# Shaping a minibinder against a Streptomyces ATP/GTP-binding protein

The starting design is a helical minibinder of 64 residues. Its target is an ATP/GTP-binding protein from Streptomyces, or possibly one domain of it. All structures and outcomes here come from structure prediction rather than measurement, and real binding may differ.

Target sequence: MDPTVVAQQAVDKMKLVGPKVASPRANAKYVVGVPMWLWVTPSATTFGPNSTTASAGGVTVTATAKVSKIVWSTGDGEKVVCNGPGTPFTSTRKGLESPDCGHIYQTASTQEPGAKFHLSAVSYWNVTWQANTGEQGQIPTTRETDVAFTVGELQAVGD

Starting design: SGKELEKRYKDTTTPQGIIFQMLKEKAKKATDEQIDDMLEGFPQFFSDKELEEIRKYFQEDLKN

Predicted complex (target, then binder):
Amino acid sequence: MDPTVVAQQAVDKMKLVGPKVASPRANAKYVVGVPMWLWVTPSATTFGPNSTTASAGGVTVTATAKVSKIVWSTGDGEKVVCNGPGTPFTSTRKGLESPDCGHIYQTASTQEPGAKFHLSAVSYWNVTWQANTGEQGQIPTTRETDVAFTVGELQAVGD
Amino acid sequence: SGKELEKRYKDTTTPQGIIFQMLKEKAKKATDEQIDDMLEGFPQFFSDKELEEIRKYFQEDLKN
């Protein structure tokens, strides 16, 4: 049995899925020029670490997986690469912008389909594996989550 | 109370303080409907309870 086939079986058992996006929120309203904090809620299937074992034909593989980066395509033609899950907003942090993962929309979403930006967050998984045969390797893979939301101008009516 | 909110959001080195002060200045010239619309844009900085407290302060006390 080829250890790489058993390694892929181990990855399939992990049930890896796209990142659990905590910000931005689906169908929420945001404001042009106000910094957005991009972040996800880590878990074993959405960010890792995750580990599992698979066996076939006398070959046993242990695989471990963890997200190394998230590429955010923000729906306005921009991309943001974040090397971690982002920082959750808290009321006690200093500064308006995220310290590690953020974006500022320069235009409203009004000309987009459904008047929404359609954001994708693509997690890049590093999977390492080791077989009882002594072989080891890596299986890079990706998962995606899509979120849509409105970005508008902050103006008082009649101002 | 409005005194409590002013104290809570006094620190303009924080995102909540920065946004609160900006929104307060706009609310002085705004109708109640405009205040409702304006506050919808800040769910990442304030909880629903905080937004409700701010909405009441702006609509009931600030303009009076």
């Amino acid at each position: 049995m080829d250890p790489t086939v058993v390694a892929q079986q181990a990855v399939d058992k992990m049930k890896l899925v796209g990142p659990k996006v905590a910000s931005p929120r689906a169908n929420a309203k945001y404001v042009v020029g106000v910094p957005m904090w991009l972040w996800v809620t880590p878990s074993a299937t959405t960010f890792g670490p995750n580990s599992t074992t698979a066996s076939a034909g006398g070959v046993t593989v242990t695989a471990t997986a963890k997200v190394s980066k998230i590429v955010w395509s923000t729906g306005d033609g921009e991309k943001v690469v974040c090397n971690g899950p982002g920082t959750p907003f808290t009321s006690t942090r200093k500064g308006l912008e995220s310290p590690d993962c953020g974006h500022i929309y320069q235009t409203a979403s009004t000309q987009e389909p459904g008047a929404k930006f359609h954001l994708s967050a693509v997690s890049y998984w590093n999977v390492t594996w080791q077989a009882n045969t002594g072989e080891q390797g890596q299986i890079p893979t990706t998962r995606e989550t899509d979120v849509a939301f409105t970005v508008g101008e902050l103006q008082a009516v009649g101002d | 109370s409005g005194k409590e909110l002013e104290k809570r959001y006094k620190d303009t080195t924080t995102p909540q303080g920065i946004i609160f002060q900006m929104l307060k200045e706009k609310a002085k010239k705004a109708t109640d409907e405009q205040i409702d619309d304006m506050l919808e844009g800040f769910p990442q900085f304030f909880s629903d309870k905080e937004l409700e407290e701010i909405r009441k302060y702006f609509q009931e006390d600030l303009k009076n």

The binder lies mostly against loops. Its second helix sets Pro15, Ile18 and Ile19 on target Leu96, and Met22 and Lys26 on target Leu154. In the loop after its third helix, Phe42 meets target Val31, Val34 and Leu154, while Phe45 meets target Val34, Phe89 and Leu96. Between them, Gln44 hydrogen-bonds to the backbone of target Pro35 and Trp37.

Each candidate is made by mutating the incumbent, the best binder so far, and is compared with it.

## Aspartate 11 to serine, aspartate 37 to glutamate

With Ser11 and Glu37 on the binder, predicted affinity decreases relative to the incumbent. Asp11, in a loop, forms a salt bridge with target Lys94, whereas the short, neutral serine makes no lasting contact. Position 37, in the third helix, merely shifts from grazing target Lys29 to grazing target Gln155. The lost charge pair is the likelier cause.

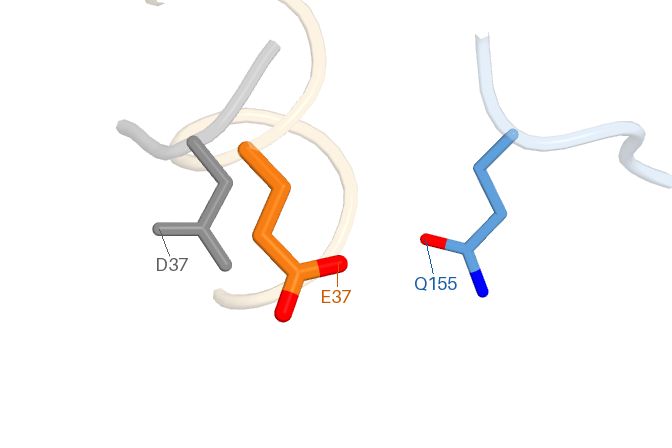
Aspartate 37 to glutamate beside target Gln155, with the old side chain gray, the new one orange and the target blue. Dashes in these pictures mark polar contacts in a single prediction; the discussion ignores those that don't recur across predictions.

## Isoleucine 18 to asparagine, proline 43 to lysine

Set Asn18 and Lys43 against the incumbent, and predicted binding strongly favors the incumbent. The candidate has no reliable placement on the target. Asparagine puts a polar amide where isoleucine touches target Leu96, and lysine replaces a rigid loop residue resting on target Tyr30. Either could be responsible.

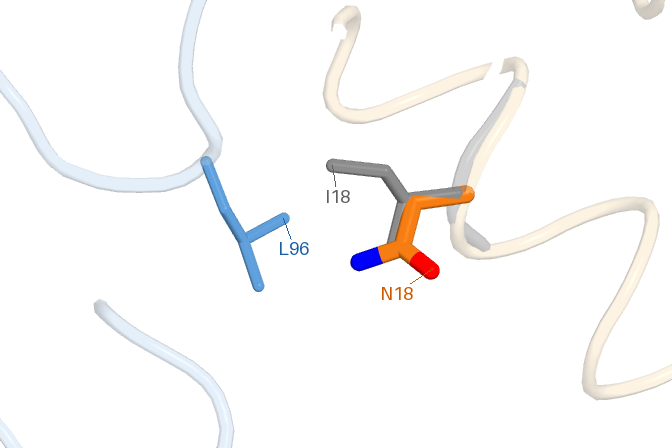
Isoleucine 18 to asparagine near target Leu96, with the candidate overlaid on the earlier pose.

## Glutamate 40 to tryptophan, phenylalanine 42 to isoleucine, proline 43 to glutamate

Should the binder carry Trp40, Ile42 and Glu43, its affinity is expected to fall sharply. No dependable pose emerges. Glu40 only skims target Lys29, but Phe42 spans three hydrophobic target residues. Isoleucine may lack that reach, although three simultaneous mutations leave the cause open.

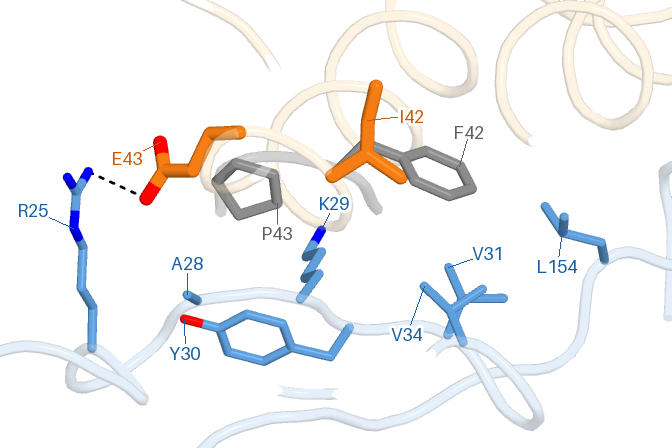
Phenylalanine 42 to isoleucine and proline 43 to glutamate, with target Arg25, Tyr30, Val31, Val34 and Leu154.

## Proline 15 to leucine, lysine 26 to threonine, aspartate 37 to alanine

The candidate with Leu15, Thr26 and Ala37 has lower computed affinity than the incumbent. It also sits differently. Position 15 leaves target Phe89, Gly95 and Leu96 to brush target Pro49 and Ser51, and position 26 moves from target Leu154 to Pro88. Leucine may be too bulky for the original site.

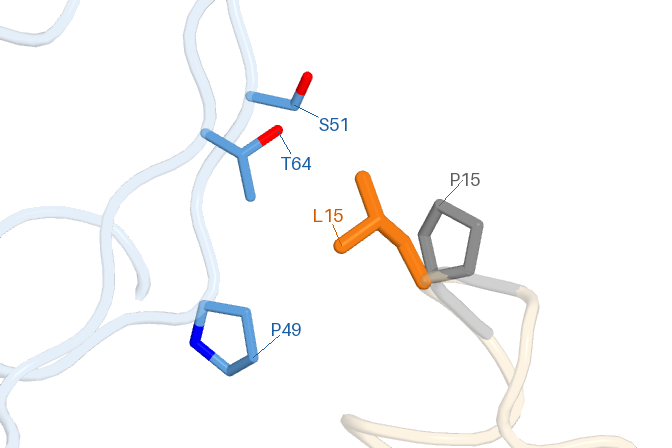
Proline 15 to leucine near target Pro49, Ser51 and Thr64, with the old binder overlaid on the new pose.

## Proline 15 to alanine, glutamine 16 to tryptophan, phenylalanine 45 to methionine

Between this triple mutant and the incumbent, the predicted advantage goes to the incumbent by a wide margin. The candidate's position is uncertain. Tryptophan adds bulk where Gln16 meets target Ser91, and flexible methionine may poorly replace the ring between target Val34, Phe89 and Leu96. Alanine's effect cannot be separated from theirs.

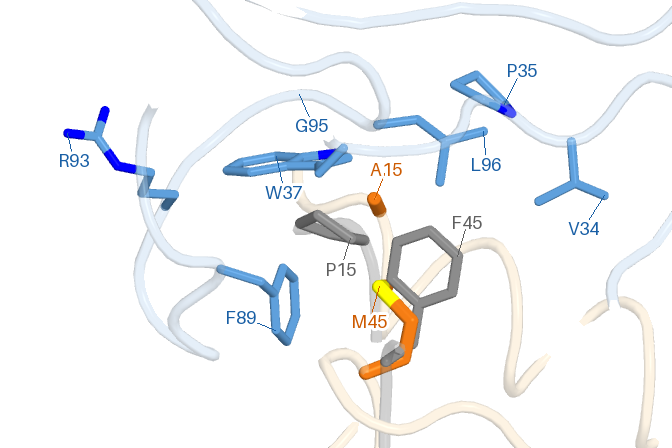
Phenylalanine 45 to methionine and proline 15 to alanine, overlaid on the earlier pose near target Val34, Phe89 and Leu96.

## Leucine 23 to valine, glutamine 34 to valine, aspartate 37 to serine

If the binder takes Val23, Val34 and Ser37, its predicted affinity drops steeply. Position 23 still grazes target Leu154, position 34 trades target Val157 for Gln155, and Ser37 makes no steady contact. Binder Gln16 also leaves target Ser91. These modest shifts hardly explain the loss, but valine and serine suit helices less well than leucine and glutamine, so the fold may suffer.

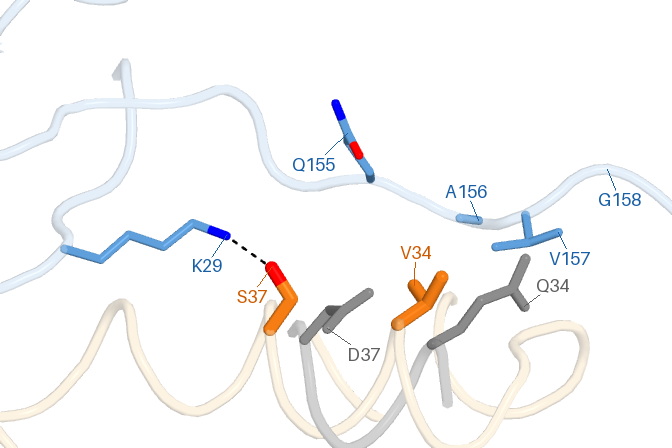
Glutamine 34 to valine and aspartate 37 to serine, with target Lys29, Gln155 and Val157.

## Proline 15 to alanine, methionine 22 to isoleucine, proline 43 to tyrosine

With Ala15, Ile22 and Tyr43, predicted affinity increases relative to the incumbent. Ala15 keeps target Phe89 and Leu96, Ile22 loses target Leu154, and Tyr43 gives up target Tyr30 to graze Arg25. Meanwhile, binder Phe45 gains target Trp37. Removing two prolines may let that ring settle better, but no single mutation can take the credit. This candidate becomes the incumbent.

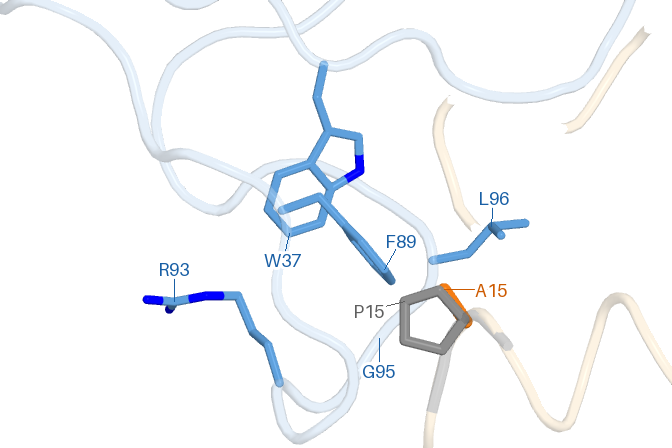
Proline 15 to alanine, with target Trp37, Phe89, Gly95 and Leu96.

## Lysine 26 to leucine, glutamine 44 to methionine

Comparing Leu26 and Met44 with the incumbent, predicted binding heavily favors the incumbent. Leu26 retains target Leu154. Met44 lies against target Tyr30, Met36 and Trp37, but without glutamine's amide it loses the hydrogen bonds to the target backbone, probably the main cost. Binder Thr13 also loses its backbone bond to target Gly95, and binder Gln16 shifts from target Ser91 to Arg93.

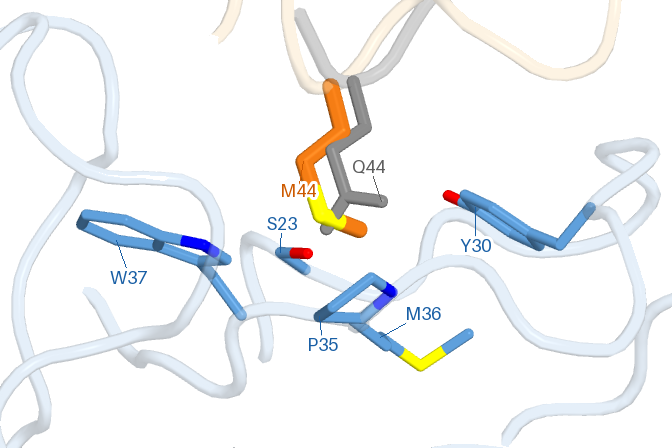
Glutamine 44 to methionine, with target Tyr30, Pro35, Met36 and Trp37.

## Isoleucine 35 to leucine, phenylalanine 42 to glutamate

Should the binder carry Leu35 and Glu42, its affinity is expected to plunge. The complex is no longer convincingly modelled. Ile35, in the third helix, has no regular target contact, so suspicion falls on Glu42, which would bury a charge among target Val31, Val34 and Leu154.

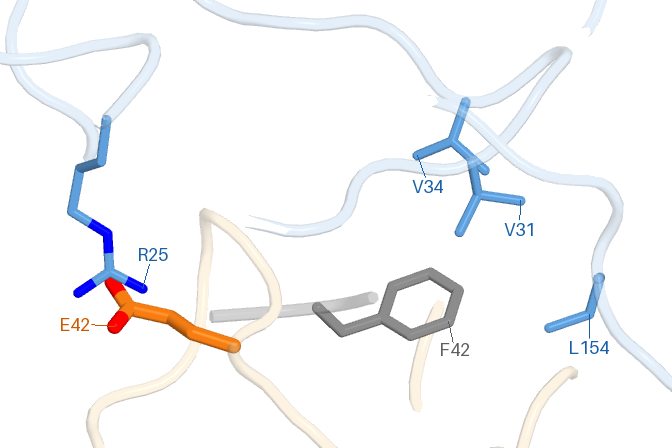
Phenylalanine 42 to glutamate, overlaid on the earlier pose near target Val31, Val34 and Leu154.

## Isoleucine 22 to methionine, alanine 30 to tryptophan

The candidate with Met22 and Trp30 has higher computed affinity than the incumbent. Restoring the longer methionine recovers the contact with target Leu154. In the loop between the second and third helices, tryptophan reaches target Gln155 where alanine had no steady partner, and binder Met38 joins it there. Both mutations plausibly help by covering more surface, and both are carried forward.

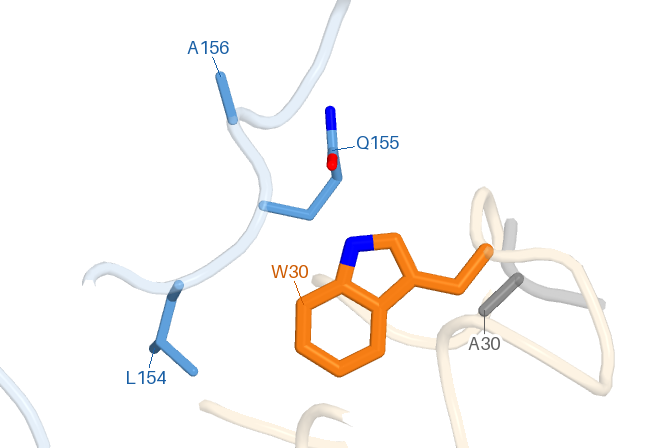
Alanine 30 to tryptophan, with target Leu154, Gln155 and Ala156.

## Leucine 23 to methionine, phenylalanine 42 to tyrosine, glutamine 44 to methionine

Set Met23, Tyr42 and Met44 against the incumbent, and the incumbent has a large predicted advantage. No trustworthy pose results. Leu23 only skims target Leu154, but Tyr42 brings a hydroxyl to a hydrophobic patch and Met44 again removes the hydrogen-bonding amide. Either of those could suffice.

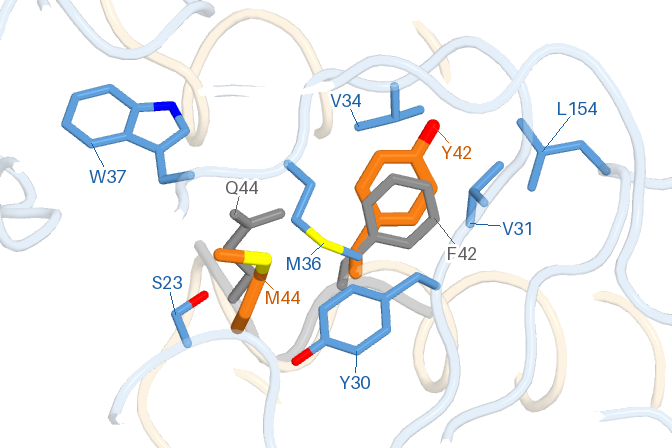
Glutamine 44 to methionine and phenylalanine 42 to tyrosine, overlaid on the earlier pose near target Tyr30, Val34, Trp37 and Leu154.

## Glycine 41 to tryptophan, phenylalanine 45 to isoleucine

If the binder takes Trp41 and Ile45, its predicted affinity falls a long way. Its placement becomes unreliable. Gly41, in the third helix, passes close to target Lys29, Tyr30 and Val31, perhaps leaving no room for tryptophan. Isoleucine also removes the ring lying against target Trp37 and Phe89.

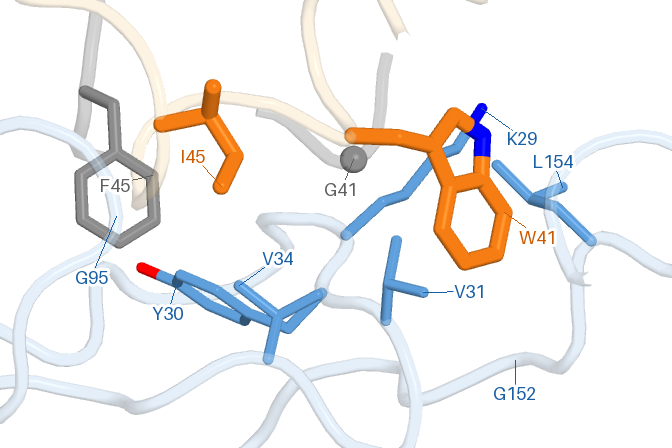
Glycine 41 to tryptophan and phenylalanine 45 to isoleucine, with target Lys29, Tyr30, Val31 and Val34.

## Isoleucine 19 to serine, glutamine 34 to valine, glutamine 44 to glutamate

With Ser19, Val34 and Glu44, predicted affinity decreases greatly relative to the incumbent. The model finds no firm pose. Serine removes hydrophobic cover from target Leu96, and valine shortens the side chain meeting target Gln155. Glutamate has glutamine's shape but, when charged, cannot donate hydrogen bonds, which may matter against the target backbone.

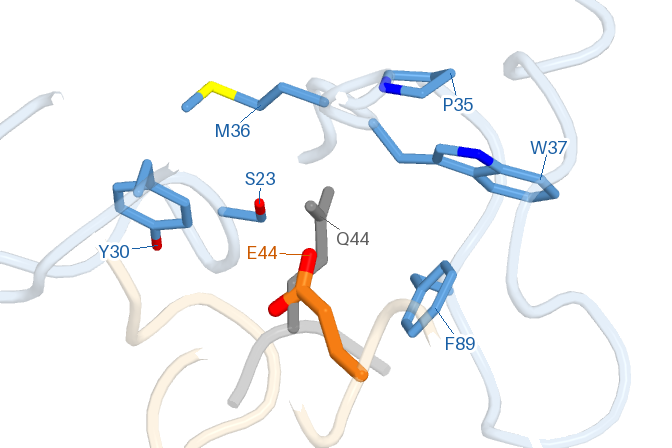
Glutamine 44 to glutamate, with target Tyr30, Pro35, Met36 and Trp37.

## Lysine 29 to glutamine, tyrosine 43 to histidine

Between Gln29 with His43 and the incumbent, predicted binding favors the candidate. Where tyrosine only grazes target Arg25, the smaller histidine nestles against target Arg25, Ala28 and Tyr30 and hydrogen-bonds to the backbone of target Lys29. Binder position 29, in the second helix, gives up target Val157 and merely brushes Gly158. Histidine is thus the likelier contributor, and the pair forms the new incumbent.

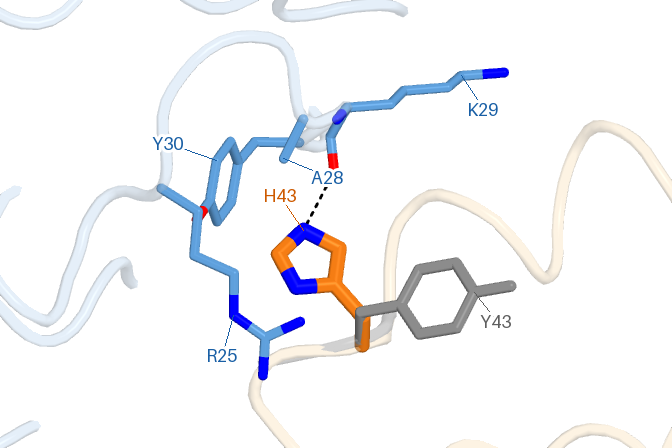
Tyrosine 43 to histidine, with target Arg25, Ala28, Lys29 and Tyr30.

## Glutamate 40 to arginine, histidine 43 to glutamine

Should the binder carry Arg40 and Gln43, its affinity is expected to hold about steady. Position 40 skims target Lys29 with either charge. Gln43 loses target Arg25 and Ala28 but keeps Tyr30 and the bond to the Lys29 backbone, suggesting that these matter more than the ring itself. The incumbent stays.

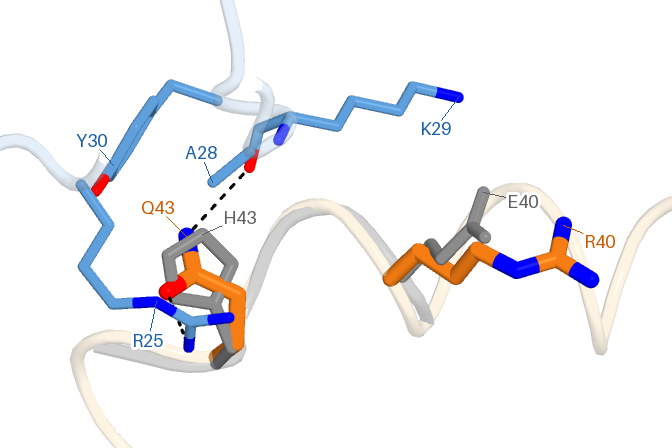
Histidine 43 to glutamine and glutamate 40 to arginine, with target Arg25, Ala28, Lys29 and Tyr30.

## Methionine 22 to tyrosine, phenylalanine 45 to leucine

The candidate with Tyr22 and Leu45 has much lower computed affinity than the incumbent. It cannot be placed with confidence. Tyrosine may crowd target Leu154, while leucine, like methionine and isoleucine before it, may fail to fill the space that Phe45 occupies.

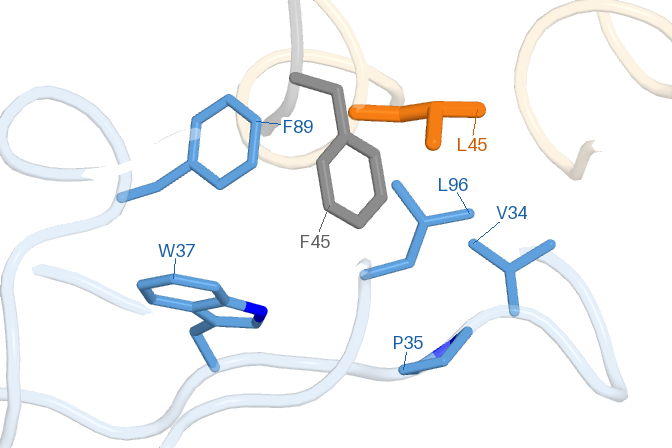
Phenylalanine 45 to leucine, with target Val34, Trp37, Phe89 and Leu96.

## Isoleucine 19 to phenylalanine, methionine 38 to leucine, histidine 43 to isoleucine

Comparing this triple mutant with the incumbent, predicted binding lies far on the incumbent's side. The pose is again in doubt. Isoleucine's side chain cannot hydrogen-bond to target Lys29, Phe19 adds bulk against target Leu96, and Leu38 may fall short of target Leu154 and Gln155. Their shares are unknown.

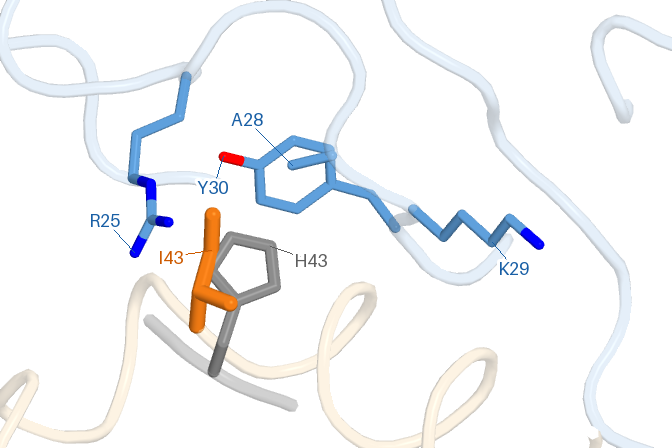
Histidine 43 to isoleucine, with target Arg25, Ala28, Lys29 and Tyr30.

## Glutamate 40 to aspartate, phenylalanine 45 to tyrosine

If the binder takes Asp40 and Tyr45, its predicted affinity falls. Position 40 still only grazes target Lys29. Tyr45 keeps target Val34, Phe89 and Leu96 and adds hydrogen bonds to the backbone of target Pro35 and Leu96, but loses target Trp37. The new bonds may not repay that loss and the cost of burying a hydroxyl.

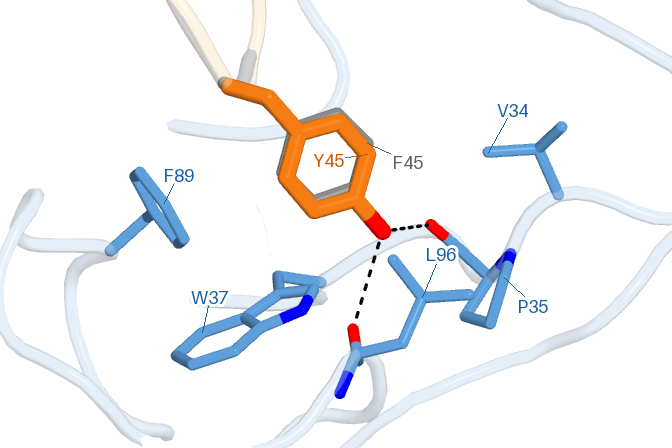
Phenylalanine 45 to tyrosine, with target Val34, Pro35, Trp37, Phe89 and Leu96.

## The resulting design

The best design overall differs from the start by proline 15 to alanine, lysine 29 to glutamine, alanine 30 to tryptophan and proline 43 to histidine. It is predicted to bind far better, with a confidently modelled interface.

Final design: SGKELEKRYKDTTTAQGIIFQMLKEKAKQWTDEQIDDMLEGFHQFFSDKELEEIRKYFQEDLKN

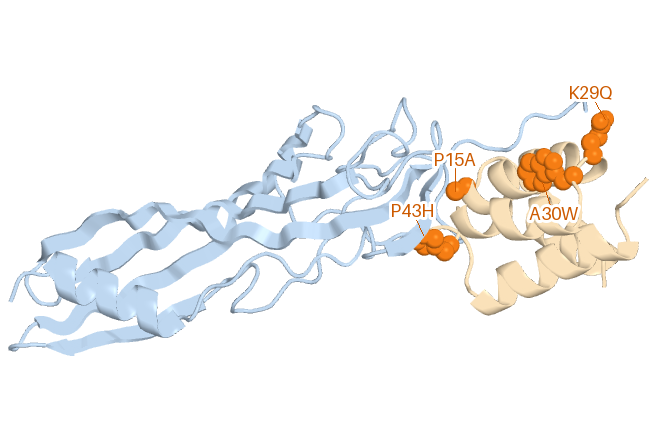
The final complex, with the target pale blue, the binder pale orange and the changed side chains as orange spheres.

## What the target wants from a binder

The predictions favor a loop that combines hydrophobic packing with hydrogen bonds to the target backbone. Phe42 covers target Val31, Val34 and Leu154, and Phe45 covers target Val34, Trp37, Phe89 and Leu96. Between them, position 43 suits histidine or glutamine bonded to target Lys29, and position 44 suits glutamine bonded to target Pro35 and Trp37.

Around this loop, the favored binder has a small residue at 15, isoleucine at 19 against target Leu96, methionines at 22 and 38 against target Leu154, and tryptophan at 30 against target Gln155. Binder Thr13 bonds to the backbone of target Gly95, and binder Asp37 forms a salt bridge with target Lys29.

The predictions discourage replacing either phenylalanine, removing the amide at 44, adding bulk at 41, or putting polar residues at 18 and 19. Because every candidate combines mutations, these preferences remain inferences.